Walking through a modelled minibinder against a phage virion morphogenesis protein

The surface covered here belongs to an alphaproteobacterial phage virion morphogenesis protein. It combines three pieces of the target: an N-terminal helix with a greasy face (A8, L9, F11, A12, F15), an exposed strand from G66 to D72, and a C-terminal helix running from about F156 to T176. Acidic residues such as E18, D67, E82 and E172 are scattered around the nonpolar patches.

Target sequence: MSVKVEGALKFAEDFHKEHLKARKKAGRKFGREIVRAQRSHVKQVFKKVTARRLKRIQSCVGKGNGDLVFYDNSPSAPAHEEGATIFPTRGKALALMTELGKKRGLSLHDLFAGNRAFIVRNAKGNAVIMRKLGDGKAEPAATLLKKTKLPKRLGFRTRILARFSDYVDEVERNLTQG

The binder is a 68-residue minibinder with two strands followed by two helices. In the starting model, its strand 2 pairs with the target strand through backbone H-bonds (L12 with D72, F14 with F70, I16 with L68), while its helices cover the two target helices.

Starting binder sequence: MNAIYEKKKGFLAFKITNKNLKELLEEWLKELIEEKGVENKEKAKKYYLRKLKEHFEKAKELIKEEEK

No laboratory data enter into this: the structures and the verdicts on binding are all computed. Each candidate is compared with the parent sequence, meaning the best design so far.

The first candidate is E57L, in the middle of binder helix 2. The model expects no real change in affinity, so the parent sequence stays. E57 has no steady contact with the target, and neither does L57. Nearby, binder K53 trades its contact with target E172 for a salt bridge with D169. A likely reason for the flat result is that a nonpolar side chain gains little where it meets no target surface.

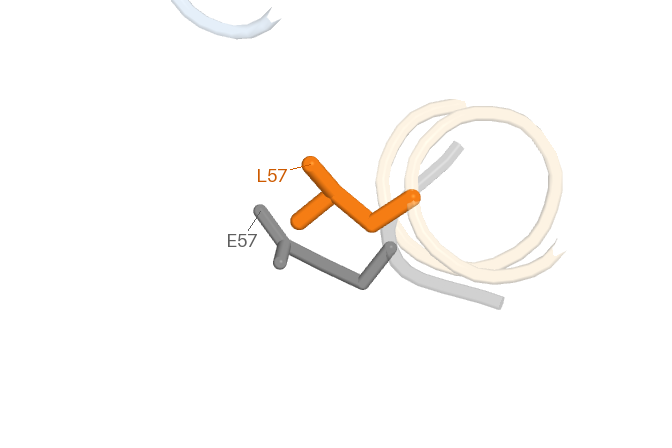
Close-up of E57L, with the old side chain in gray and the new one in orange; target residues would be blue, but none is close enough to be drawn. Only one of the repeated predictions is pictured each time, with dashes for its possible hydrogen bonds; the description keeps to bonds found in a majority of the models.

Next comes L29M+Y48W, one mutation in each binder helix. This pair is less likely to bind, by the model, and is not carried forward. In the parent, L29 rests on target A8, L9 and A12, and Y48 covers F11, A12 and F15. The model doesn't settle on a placement for either new side chain, so the contacts can't explain the drop or divide the blame.

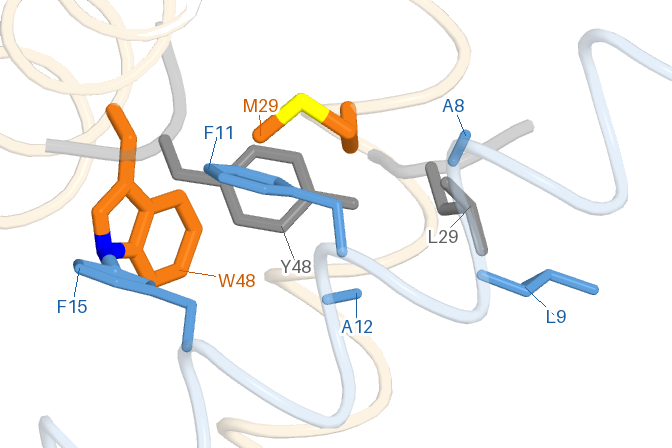
Close-up of L29M+Y48W beside target residues A8, L9, F11, A12 and F15.

L29K tests the same helix 1 position alone. Predicted affinity stays level, and the parent sequence is kept. K29 still touches target L9 and A12 but gives up A8, which binder I33 also loses. Lysine has a long hydrocarbon stretch, which may be why it can stand in for leucine here.

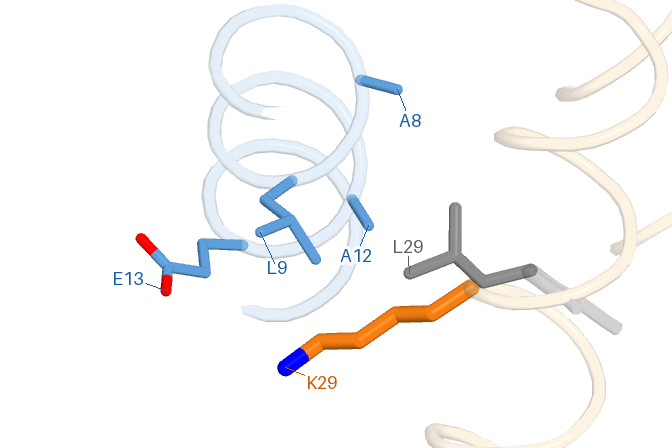
Close-up of L29K beside target residues A8, L9, A12 and E13.

K22L+Y48L again changes both helices. The modelled interface improves, and this candidate becomes the new parent sequence. K22 only grazes target H16, whereas L22 makes firm contact with A12, E13 and H16. L48 keeps F11 and F15 but drops the tyrosine's contact with A12. Extra nonpolar contact from L22 may help, though the two mutations arrive together and neither can claim the gain.

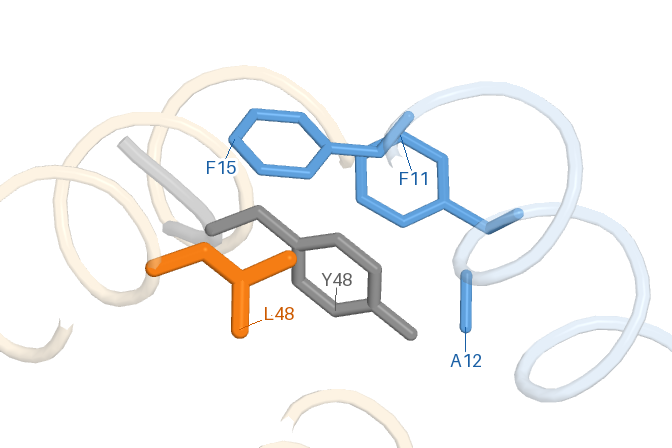
Close-up of Y48L beside target residues F11, A12 and F15.

N18F sits in the loop between strand 2 and helix 1. It is expected to enhance affinity, and it too is carried forward. N18 touches target R23, and its backbone H-bonds to D67. F18 keeps both interactions and adds contacts with G66, D67, L68 and Y167. Some neighbours lose ground: binder L12 and F14 let go of F156, and I16 of Y167. The larger aromatic ring probably covers more surface than asparagine could, enough to outweigh those losses.

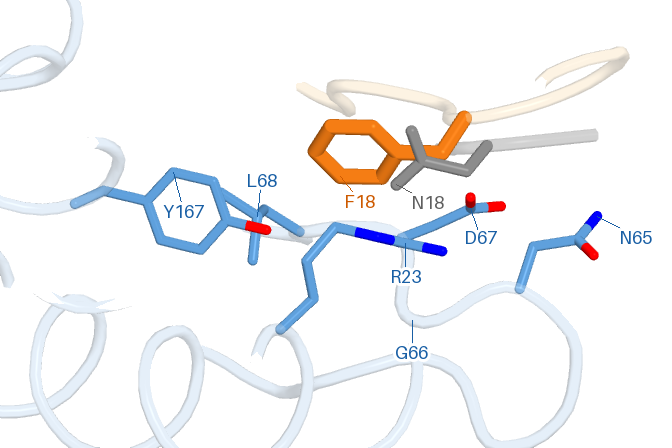
Close-up of N18F beside target residues R23, N65, G66, D67, L68 and Y167.

L21E+L22P alters two neighbours in helix 1. The modelled interface deteriorates badly, so the parent sequence stays. On paper E21 looks attractive: it touches target H16, H-bonds to H19 and forms a salt bridge with R23, where L21 had only marginal contact with H16 and R23. P22, however, keeps H16 and loses A12 and E13. Proline tends to disrupt helices, which could undo more than the new polar contacts supply, but the pair doesn't separate the two effects.

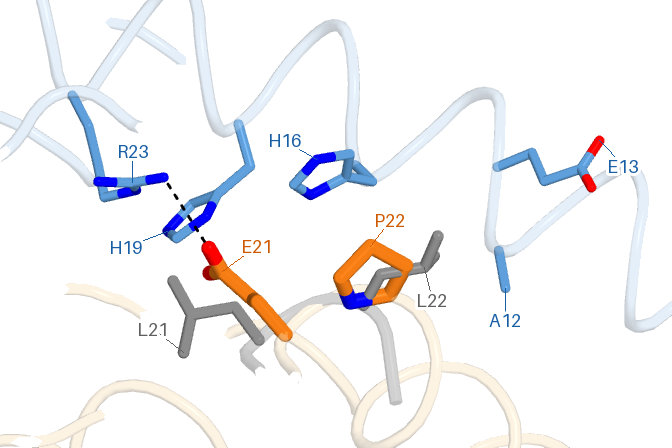
Close-up of L21E+L22P beside target residues A12, E13, H16, H19 and R23.

F14L lies in strand 2, in the middle of the strand pairing. The model sees no meaningful difference, and the parent sequence remains. The backbone H-bonds with target F70 persist. F14 also touches R157, I160 and L161, while L14 retains only I160; elsewhere, binder Y5 loses E81 and E82. Leucine is smaller but still nonpolar, which may be enough at this spot.

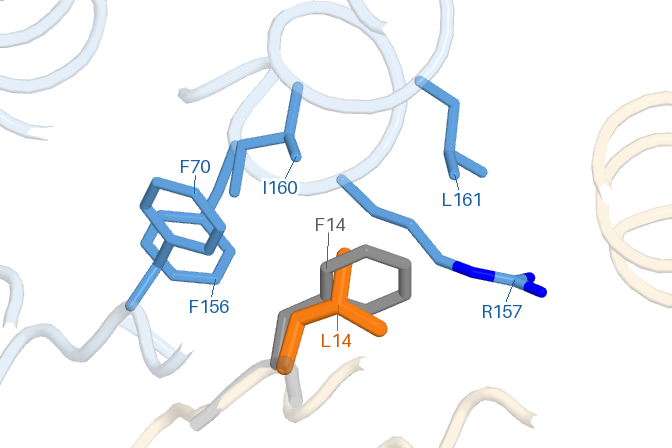
Close-up of F14L beside target residues F70, F156, R157, I160 and L161.

L22P+K68N pairs the helix 1 position with the last residue of the chain. By the model, this candidate is far less likely to bind, and it is dropped. P22 has no steady target contact, so the leucine's hold on A12, E13 and H16 disappears. K68 touches nothing steadily, before or after. Binder Y5 also loses E81 and E82. A proline-disturbed helix is again a plausible cause.

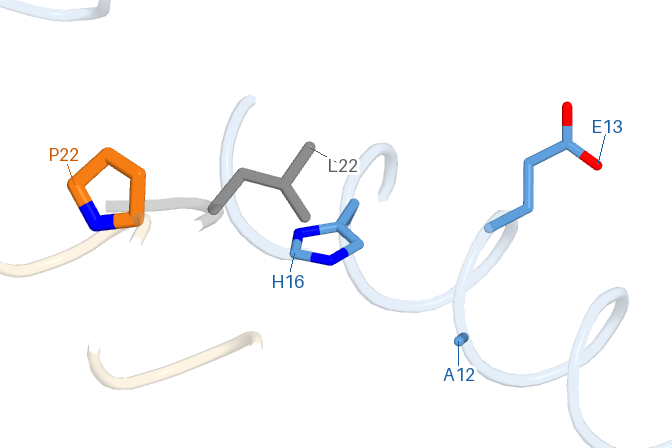
Close-up of L22P beside target residues A12, E13 and H16.

F11Y+I33M changes the start of strand 2 and the far end of helix 1. Predicted affinity is about even with the parent sequence, which is retained. F11 rests on target Y71 and N73; Y11 only brushes those two along with D72, S74 and P78. M33, by contrast, makes firm contact with K4 and A8, where I33 had little. The two shifts may offset each other, but the pair can't show that.

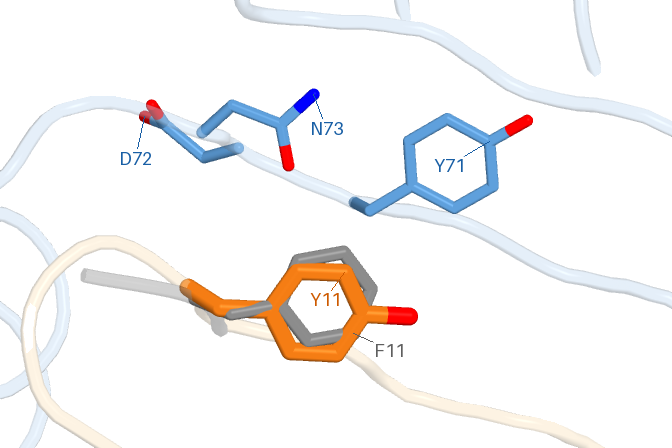
Close-up of F11Y beside target residues Y71, D72 and N73.

F18H+E39Q revisits the loop after strand 2 and adds a mutation in the loop between the helices. The model rates it on a par with the parent sequence, so nothing changes. H18 keeps R23, Y167 and the backbone H-bond to D67, and gains an H-bond to Y167, but loses its contacts with G66, D67 and L68. Q39 swaps a salt bridge with target K4 for backbone H-bonding with V3. Histidine is also aromatic and can H-bond, which may compensate for its smaller size.

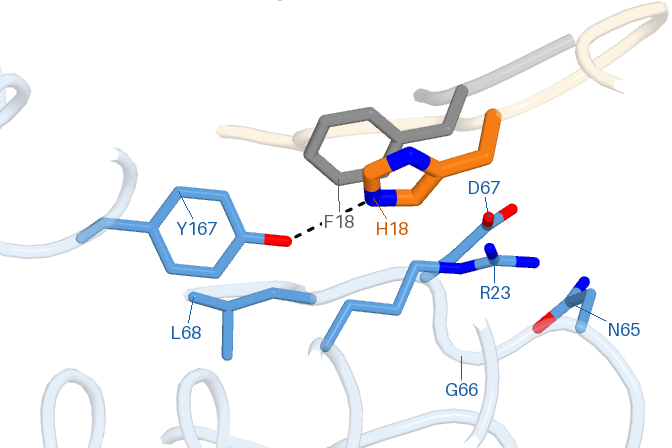
Close-up of F18H beside target residues R23, N65, G66, D67, L68 and Y167.

F14W+L29I returns to strand 2 and helix 1. Binding is predicted to be essentially unchanged, and the parent sequence holds. W14 keeps the F70 backbone pairing, R157 and I160, loses L161 and gains an H-bond to E81. I29 still touches A8 but not F11. All the side chains involved remain largely nonpolar, a reasonable explanation for the small effect.

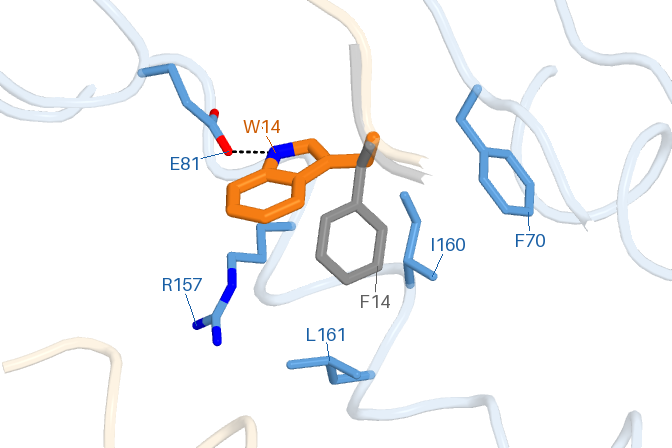
Close-up of F14W beside target residues F70, E81, R157, I160 and L161.

L21K+K41Y touches helix 1 and the start of helix 2. It is expected to reduce affinity sharply, and the parent sequence stays. Beforehand, L21 grazes target H16 and R23, and K41 lies against F11. Neither replacement gets a dependable position in the model, so the cause remains open.

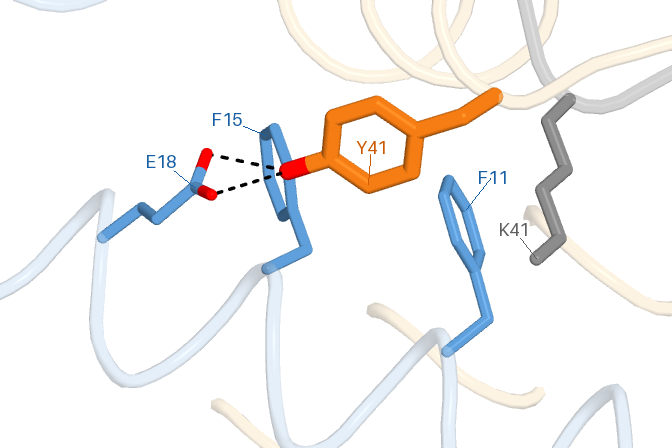
Close-up of K41Y beside target residues F11, F15 and E18.

K7V is in strand 1. The model finds it neither better nor worse, and it is not carried forward. K7 contacts target E82 and forms a salt bridge with it; V7 gives that up and sits against P78 instead. Nonpolar contact with proline may roughly repay the lost charge pair.

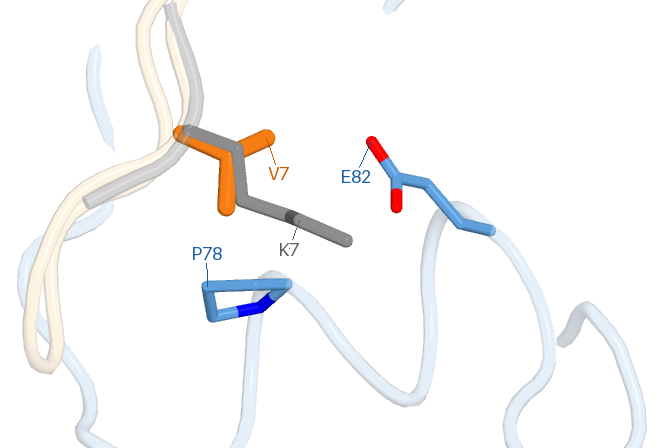
Close-up of K7V beside target residues P78 and E82.

F11W+K53Q joins the start of strand 2 to the middle of helix 2. This one is less likely to bind, by the model, and the parent sequence is kept. W11 holds the same two residues as F11, Y71 and N73. K53 has a salt bridge with target E172, while Q53 only skims V168 and E172. Uncharged glutamine cannot form that salt bridge, which fits the decline, though W11 may contribute.

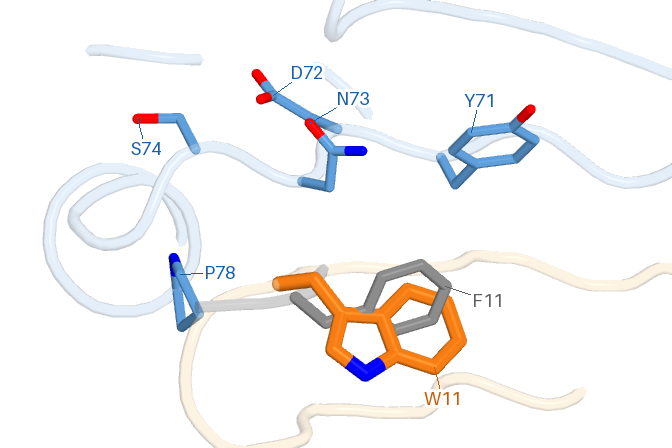
Close-up of F11W beside target residues Y71, D72, N73, S74 and P78.

E26K+L49I changes one residue in each helix. The modelled interface improves, and this candidate becomes the parent sequence. E26 touches target L9 but lies near the like-charged E13; K26 keeps L9 without that clash of charge. I49 holds F15, as L49 did, and adds E172 and L175. Binder K45 also gains a salt bridge with E18 and an H-bond to the backbone of L175. Relief of the charge repulsion may help, but the two mutations are not separated.

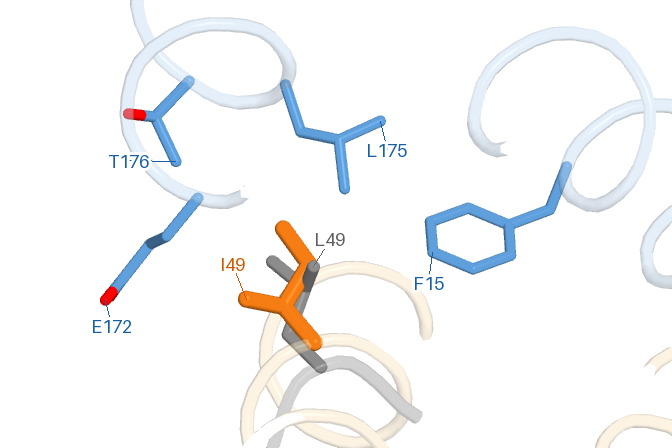
Close-up of L49I beside target residues F15, E172, L175 and T176.

K68N now appears alone, at the binder's C-terminus. Predicted binding doesn't move, and the parent sequence stays. Neither side chain makes steady contact with the target, which fits the lack of effect. It also suggests that L22P accounts for most of the harm when the two were combined.

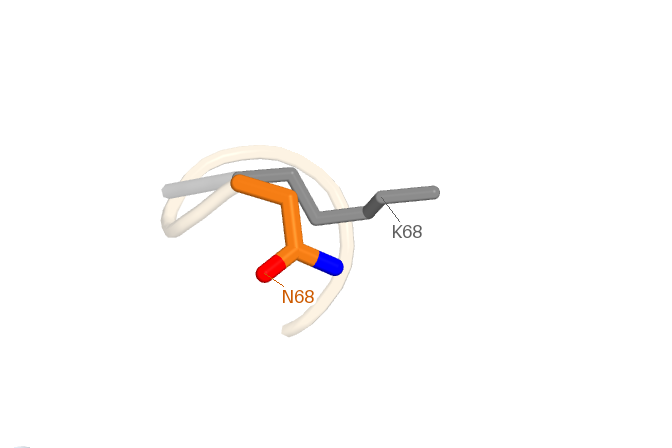
Close-up of K68N, with no target residue close enough to be drawn.

K64E+K68N adds a charge reversal near the end of helix 2. The model again calls it level, and the mutations are not adopted. E64 keeps the lysine's contact with target L161. Binder E67 gains an H-bond to T158, while E39 loses its salt bridge with K4 and K60 its H-bond to S165. The preserved contact with L161 may explain why reversing the charge matters little.

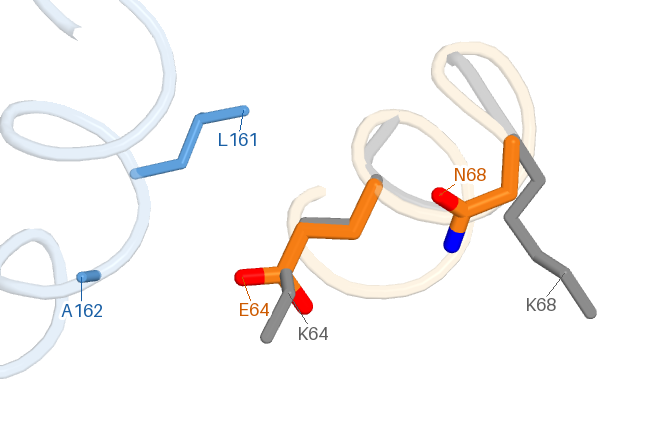
Close-up of K64E+K68N beside target residues L161 and A162.

The best design overall therefore carries K22L, Y48L, N18F, E26K and L49I, and is predicted to bind far better than the starting binder.

Best binder sequence: MNAIYEKKKGFLAFKITFKNLLELLKEWLKELIEEKGVENKEKAKKYLIRKLKEHFEKAKELIKEEEK

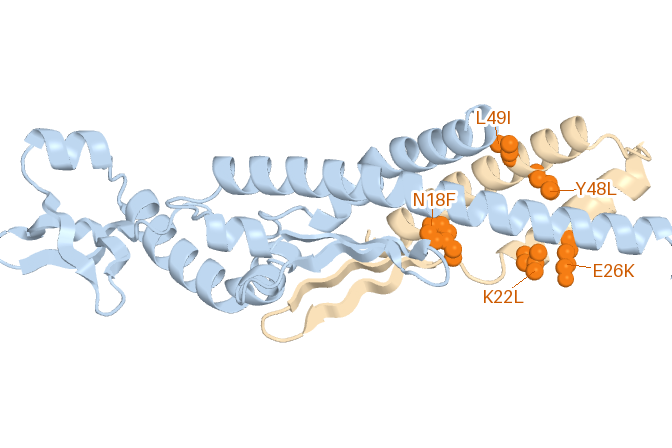
The whole final complex, with the target in pale blue, the binder in pale orange and the side chains that differ from the start as orange spheres.

What does this target want from a binder? The predictions favor a strand that pairs with target residues L68 to D72, with L12, F14 and I16 making the backbone H-bonds. Position 14 wants a nonpolar side chain, but phenylalanine, leucine and tryptophan look interchangeable. Just after the strand, position 18 favors a large aromatic residue against R23, L68 and Y167; histidine holds level there, though only tested alongside E39Q.

Against the N-terminal target helix, the predictions favor nonpolar side chains at 22, 25, 48 and 49, with the caveat that the gains at 22, 48 and 49 came in pairs. Position 29 is tolerant, since lysine alone does as well as leucine. Lysine suits position 26, near E13, and position 45, beside E18. On the C-terminal target helix, K53 faces D169 and E172, so a positive charge makes sense there, though its loss was only tested together with F11W.

The clearest thing to avoid is proline at position 22: both candidates containing it fall sharply. Changes at position 21 also look risky, although each came with a partner. Finally, there is little to expect from mutations at positions that don't reach the target, such as 68.